Sequence changes in a minibinder against a Paenibacillus M15 peptidase

The target, an M15 family peptidase from Paenibacillus: MKKVATLEEIKARSAPAFLNLNPALKYAGEKLIERCYERGVEIRITWGYRSAAQQQEMYKQGRTAASKAKGEKVVTQAKPGESNHNYGLAVDFVRIKGRYNMIADIDHDGIADWIEVVTQAKLLGSAWGGDRKSFKDYPHFEMMFRPDN

The starting binder, 64 residues long: MKIDPKEIPEVKNFEEFALFLRVYLIDKGLIDPGEKSPESVKTFKEAAKTYFEEYKKNYKFFRR

A model of the two together, with the target as the first chain:
Amino acid sequence: MKKVATLEEIKARSAPAFLNLNPALKYAGEKLIERCYERGVEIRITWGYRSAAQQQEMYKQGRTAASKAKGEKVVTQAKPGESNHNYGLAVDFVRIKGRYNMIADIDHDGIADWIEVVTQAKLLGSAWGGDRKSFKDYPHFEMMFRPDN
Amino acid sequence: MKIDPKEIPEVKNFEEFALFLRVYLIDKGLIDPGEKSPESVKTFKEAAKTYFEEYKKNYKFFRR
Repeated sequence: MKKVATLEEIKARSAPAFLNLNPALKYAGEKLIERCYERGVEIRITWGYRSAAQQQEMYKQGRTAASKAKGEKVVTQAKPGESNHNYGLAVDFVRIKGRYNMIADIDHDGIADWIEVVTQAKLLGSAWGGDRKSFKDYPHFEMMFRPDN
Repeated sequence: MKIDPKEIPEVKNFEEFALFLRVYLIDKGLIDPGEKSPESVKTFKEAAKTYFEEYKKNYKFFRR
């Protein structure tokens, strides 16, 4: 029987990505990891807060002559200050499936695991980048509620 | 409802507190994340202001 990572180990993998994250999204992100784990789905938060400089570098990809010469593709429509990542209000995730050489039917298990993560994130009040009308961002979750409205 | 003081993170202002409180209450099953009517939002904001004043009385604040 393959050894299963503990919830504490899974959460530790994501801890660096919570640096500078809005407190509400940090809470939601930790709860997302816990809820997914309880349901047999292991995830890691890969990026949360992104500085303006980091966002500028992402925005340049696929747009500068140098980047195009390397064959790099556009990865974001957001300029610095236009991404919720720049305010600590967005996170990206990955599934940990495959780090142990996946044996299951990828089309079946992968789809079900993705649906579970998205379901739990929405139940915690976040919005999913895969629901965007254009330039979909499937690993992306963000806070959309604003108390001033 | 009484919030466990140990679960309240450091926040810099009311906006951060209100966002945290909303997620906290959603997690506890006390509000519906799909409920976004202006009336519902107003009711939440009024409650959040009350809890924020209690939070300020009982805990240190760190400046941004």

At the start, the binder's first helix lay across a largely nonpolar patch that included target Pro23, Ala24, Tyr27, Ala28, Leu124, Met143 and Phe145. Binder Asp27 paired with target Lys31 and Arg35, and the second helix reached target Phe145 and Pro147.

Nothing was measured in a lab: all structures and outcomes were computed. Each variant was compared with the parent sequence, the best design up to that point.

1. Introducing Leu19→Pro and Arg22→Pro into the binder sharply decreased its predicted affinity. Both residues had touched target Phe145, and Leu19 also met target Ala24. No reliable bound structure emerged, probably because proline, lacking a backbone NH, disrupted the first helix.

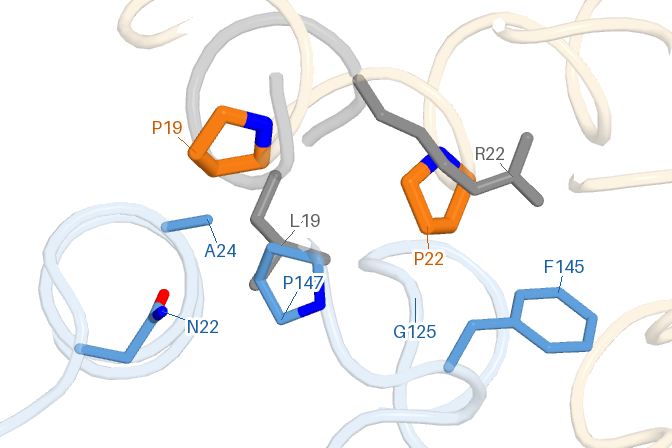
Leu19→Pro and Arg22→Pro near target Ala24 and Phe145, with old side chains gray, new ones orange and target residues blue. Here and below, any dashes link polar atoms that lie close in one sampled model; some don't hold up in repeat predictions, and the text doesn't count them.

2. With Leu25→Ala and Gly34→Tyr, binding was predicted to improve. Position 25 made no lasting contact either way, but Tyr34 gave a previously unengaged loop position a ring resting against target Met144. That extra surface may have helped, even as binder Asp27 lost its salt bridge to target Lys31. This variant became the parent sequence.

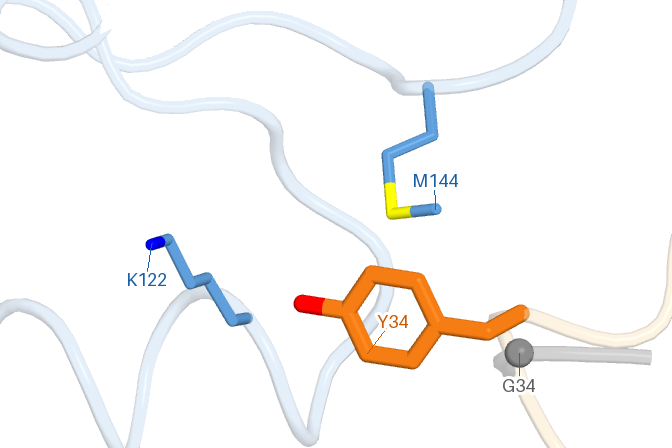
Gly34→Tyr beside target Lys122 and Met144.

3. The variant carrying Phe20→Gln and Arg22→Pro was predicted to be strongly affinity-reducing. Phe20 had covered target Ala24 and Tyr27, while Arg22 touched target Phe145 and hydrogen-bonded to the backbone of target Asn149. The model could not place this binder confidently; either the lost ring or the helical proline could explain that.

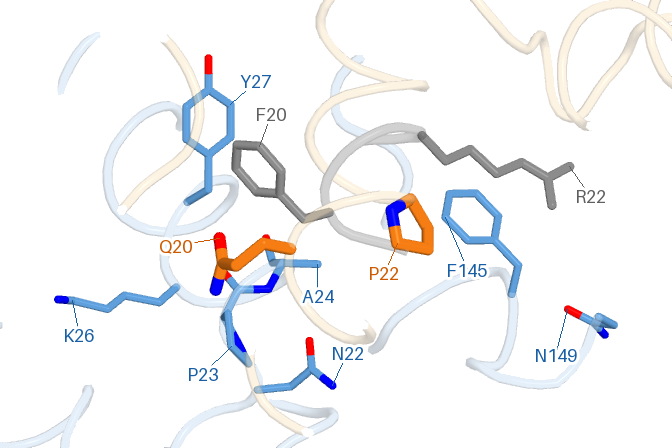
Phe20→Gln and Arg22→Pro overlaid on the parent's pose, near target Ala24, Tyr27 and Phe145.

4. Introducing Glu16→Ile and Pro33→Arg greatly lowered predicted affinity. Glu16 had rested against target Pro23, and Pro33 had grazed target Lys122 and Leu123. No dependable pose remained. Arginine may have loosened the loop or brought positive charge too near that lysine.

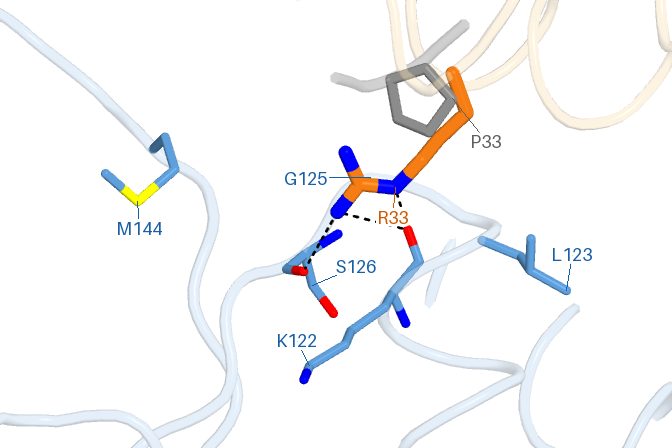
Pro33→Arg near target Lys122 and Leu123.

5. When Leu19→Phe and Leu30→Tyr were introduced, modelled binding strengthened. Leu19 had touched target Ala24, Met143, Phe145 and Pro147. In a shifted pose, Phe19 kept the first two and reached target Leu25, Ala28 and Gly125, suggesting that a larger ring suited this nonpolar pocket. Position 30 stayed out of steady contact, though its contribution was not isolated. Both substitutions were carried forward.

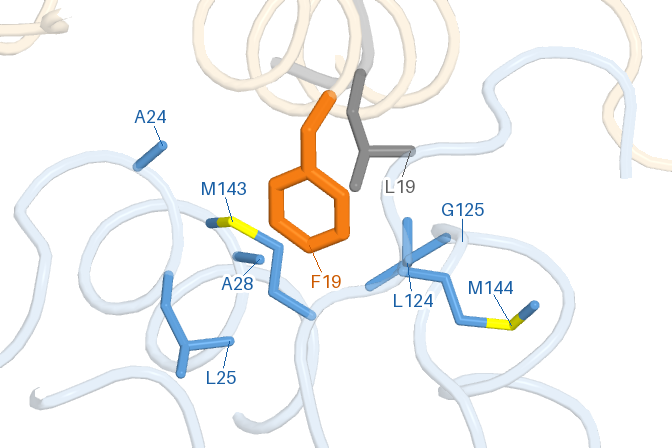
Leu19→Phe among target Ala24, Leu25, Ala28 and Met143, with the old binder overlaid on the new pose.

6. Val41→Ala with Phe61→Leu came out as affinity-neutral in the prediction. Ala41 settled against target Asp148, which valine had only brushed, and position 61 had no stable contact. Binder Lys45 lost its salt bridge to Asp148 with no evident net cost. The parent sequence was kept.

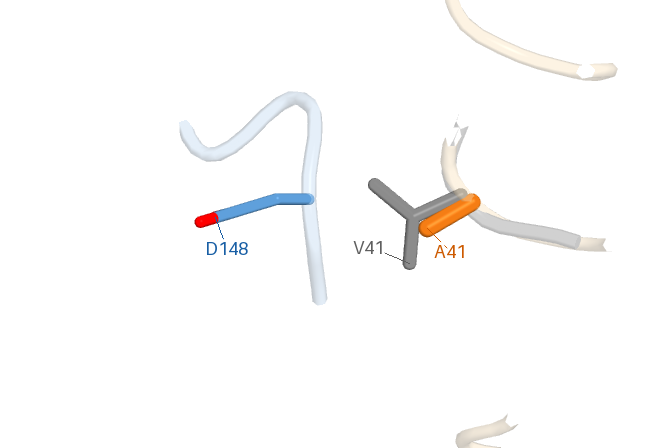
Val41→Ala beside target Asp148.

7. Introducing Pro9→Asp, Glu15→Met, Phe20→Thr and Tyr24→Ile cut predicted affinity steeply. Pro9 had lain against target Pro23 and Ala24, Glu15 against target Phe145, and both aromatics against target Tyr27. The binder had no credible placement, plausibly because Tyr27 lost its aromatic partners, although the effects could not be separated.

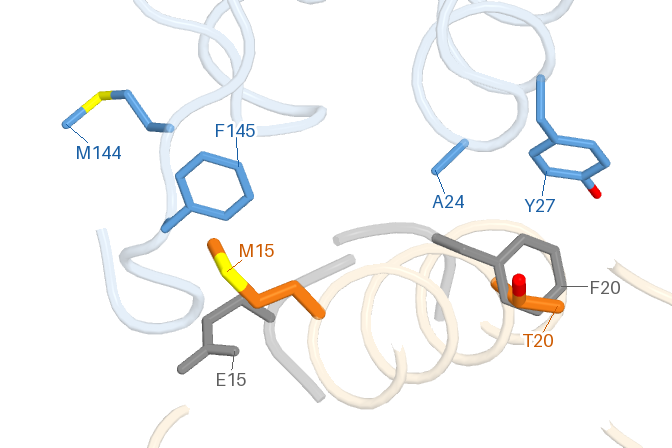
Glu15→Met and Phe20→Thr overlaid on the parent's pose, near target Tyr27 and Phe145.

8. With Phe20→His and Tyr34→Phe, binding was expected to weaken greatly. Phe20 had contacted target Tyr27, and Tyr34 had by now moved against target Leu123. Both substitutions kept a ring, yet the pose became uncertain. Histidine may have been too small and polar, or the tyrosine hydroxyl may have mattered.

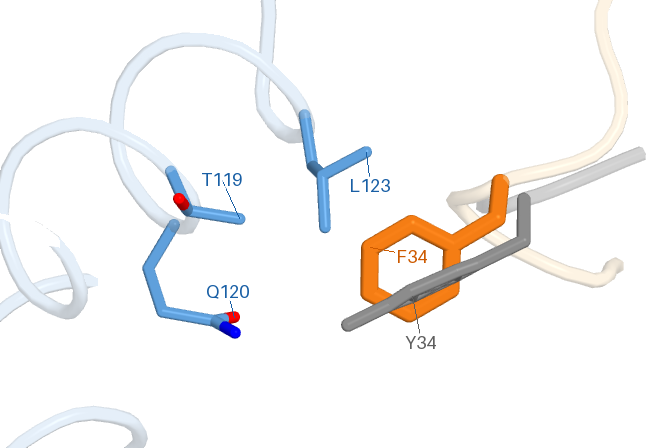
Tyr34→Phe overlaid on the parent's pose, near target Gln120 and Leu123.

9. The prediction classed Glu16→Asp with Phe19→Tyr as strongly affinity-reducing. Asp16 preserved the hydrogen bond that Glu16 now made to target Asn22. Tyr19 stayed in the pocket but exchanged target Gly125 for Phe145, while binder Arg22 and Ile26 lost their contacts with target Leu123 and Leu124, respectively. A hydroxyl in this nonpolar space may have nudged the helix away.

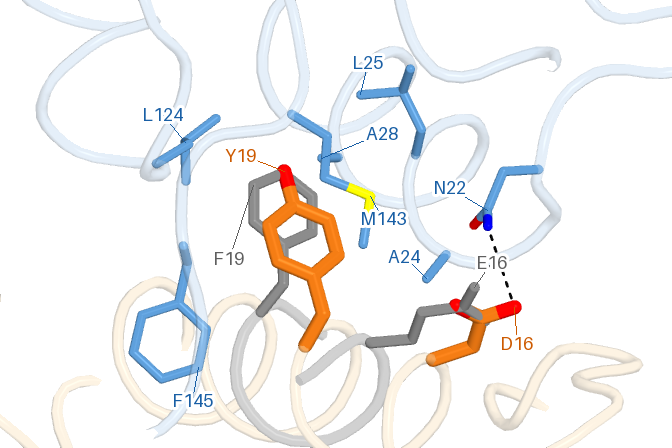
Glu16→Asp and Phe19→Tyr near target Asn22, Ala28 and Met143.

10. Introducing Glu7→Leu, Glu16→Tyr, Phe20→Trp and Val23→Ile caused a large drop in predicted affinity. The glutamates had hydrogen-bonded to target Tyr27 and Asn22, respectively, while Phe20 and Val23 sat against Tyr27. No trustworthy complex formed, perhaps because polar contacts were disturbed as extra bulk crowded that tyrosine.

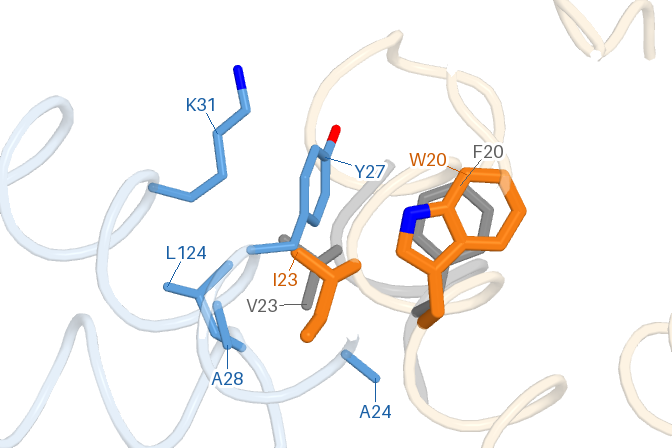
Phe20→Trp and Val23→Ile near target Tyr27, Ala28 and Leu124.

11. With Glu10→Arg and Glu15→Gly, predicted binding stayed about the same. Position 10 only skimmed target Pro23 with either charge. Gly15 gave up most of the contact with target Phe145, suggesting that this contact contributed little. Neither substitution was retained.

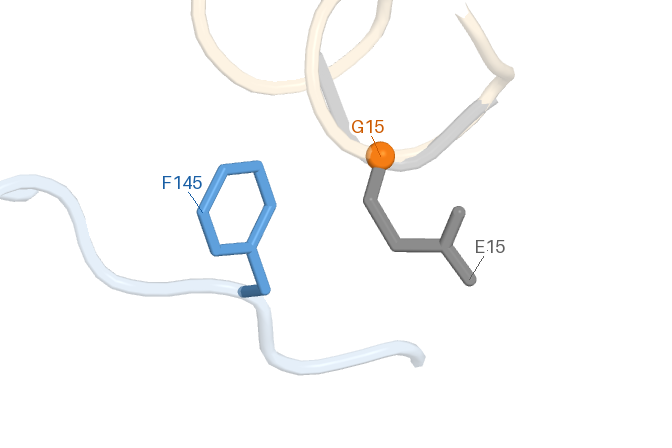
Glu15→Gly beside target Phe145.

12. The Glu15→Ser and Pro33→Leu variant was computed to be affinity-reducing. Ser15 still touched target Phe145, but Leu33 only grazed target Leu123, where proline had sat firmly. Binder Lys28 also approached the like-charged target Lys31. Since position 15 had tolerated glycine, losing the loop's rigid proline seemed the likelier cause.

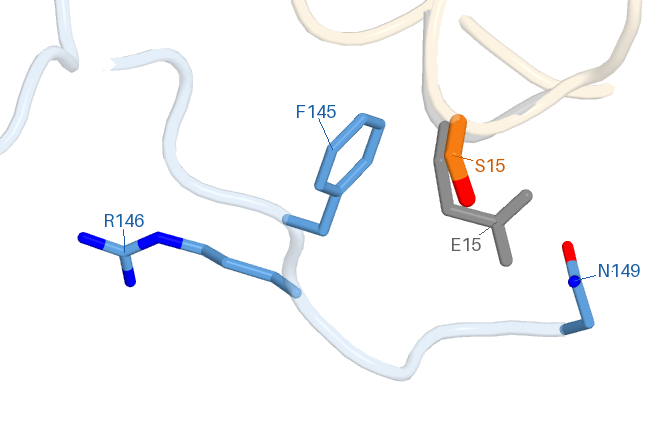
Glu15→Ser near target Phe145, Arg146 and Asn149.

13. Introducing Val11→Phe and Lys36→Tyr markedly reduced predicted affinity. Phe11 pressed against target Ala24, which valine had hardly reached, and Tyr36 made a new contact with target Leu123. Meanwhile, binder Glu7, Pro9 and Lys45 lost contacts with target Tyr27, Ala24 and Asp148, respectively. Those same contacts offered no clear explanation for so large a drop.

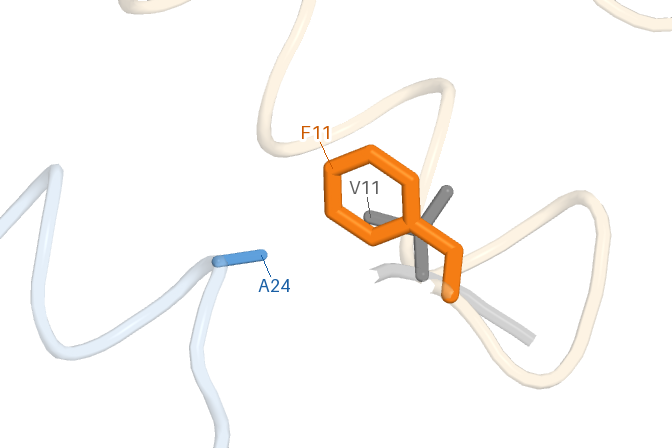
Val11→Phe beside target Ala24.

14. When Pro5→Phe, Glu15→Gln, Val23→Ala and Val41→Ala were combined, binding was predicted to improve. Ala23 kept valine's contacts with target Tyr27 and Ala28 but shed those with target Lys31 and Leu124. Gln15 still met target Phe145, Ala41 brushed target Asn149, and position 5 stayed unengaged. The small, helix-favoring alanine at 23 may have eased the fit, but the contacts did not clearly explain the gain. All four substitutions entered the parent sequence.

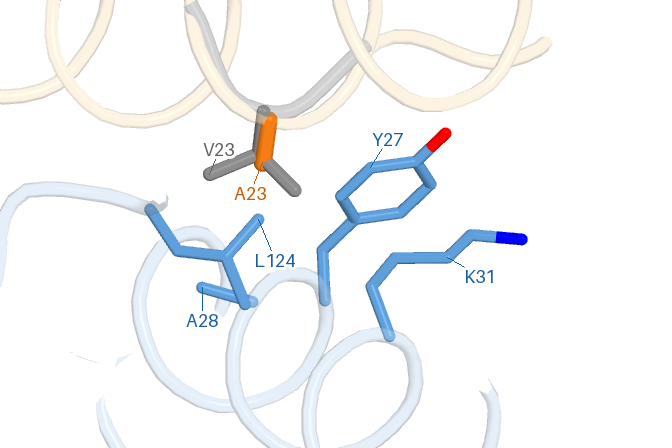
Val23→Ala near target Tyr27, Ala28, Lys31 and Leu124.

15. The variant with Glu10→Met, Glu16→Gln, Phe19→Tyr and Ile26→Arg was modelled as severely affinity-reducing. Glu10 had been peripheral, but Glu16 had hydrogen-bonded to target Asn22, Phe19 had filled the pocket and Ile26 had leaned on target Leu124. No convincing pose survived, possibly because a hydroxyl and a positive charge now faced nonpolar surfaces.

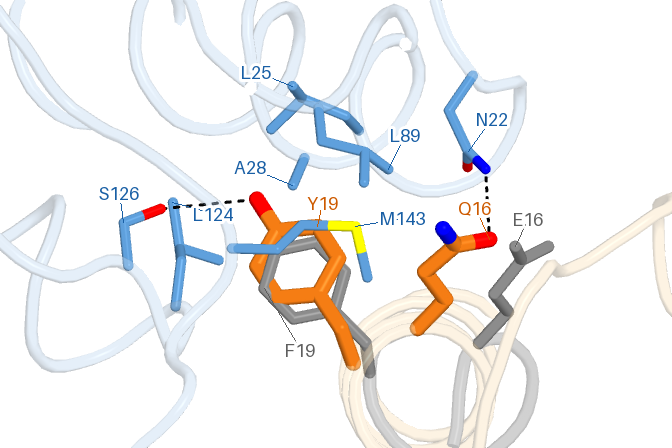
Glu16→Gln and Phe19→Tyr near target Asn22, Leu25 and Met143.

16. Introducing Glu10→Arg and Lys49→Arg left predicted affinity essentially unchanged. Position 10 again just skimmed target Pro23, and position 49 made no persistent contact, so both probably faced mostly solvent. The parent sequence stood.

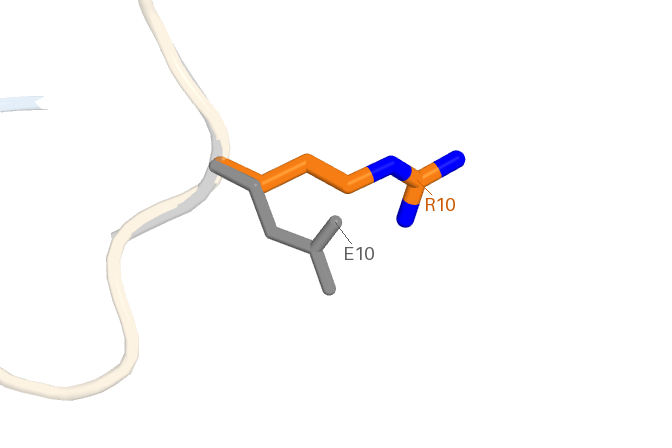
Glu10→Arg, with no target residue close enough to be drawn.

Variant 14 was the best overall, with a confidently modelled interface and far better predicted binding than the start. It carried Pro5→Phe, Glu15→Gln, Leu19→Phe, Val23→Ala, Leu25→Ala, Leu30→Tyr, Gly34→Tyr and Val41→Ala.

The final sequence: MKIDFKEIPEVKNFQEFAFFLRAYAIDKGYIDPYEKSPESAKTFKEAAKTYFEEYKKNYKFFRR

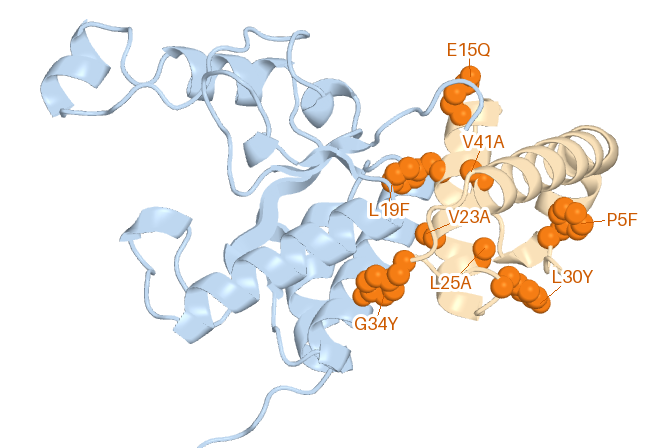
The final complex, with the target pale blue, the binder pale orange and side chains that differ from the start as orange spheres.

For this target, the predictions favored an unbroken first helix with a nonpolar face: phenylalanine at binder position 19 in the pocket of target Ala24, Leu25, Ala28, Gly125 and Met143; aromatic Phe20 and Tyr24 with a small Ala23 against target Tyr27; and Ile26 against target Leu124. In the following loop they favored Pro33 and Tyr34 against target Leu123, with the tyrosine hydrogen-bonding to target Gln120. Polar groups belonged around the rim, where binder Glu16 hydrogen-bonded to target Asn22, Arg22 to the backbone of target Leu123, and Asp27 paired with target Lys31. Binder positions 10, 15, 41, 49 and 61 appeared more forgiving.

The predictions argued against proline within the first helix, tyrosine at position 19, and the replacements tried for Glu16, Phe20 and Pro33. Because substitutions always came in groups, each of these preferences remains an inference.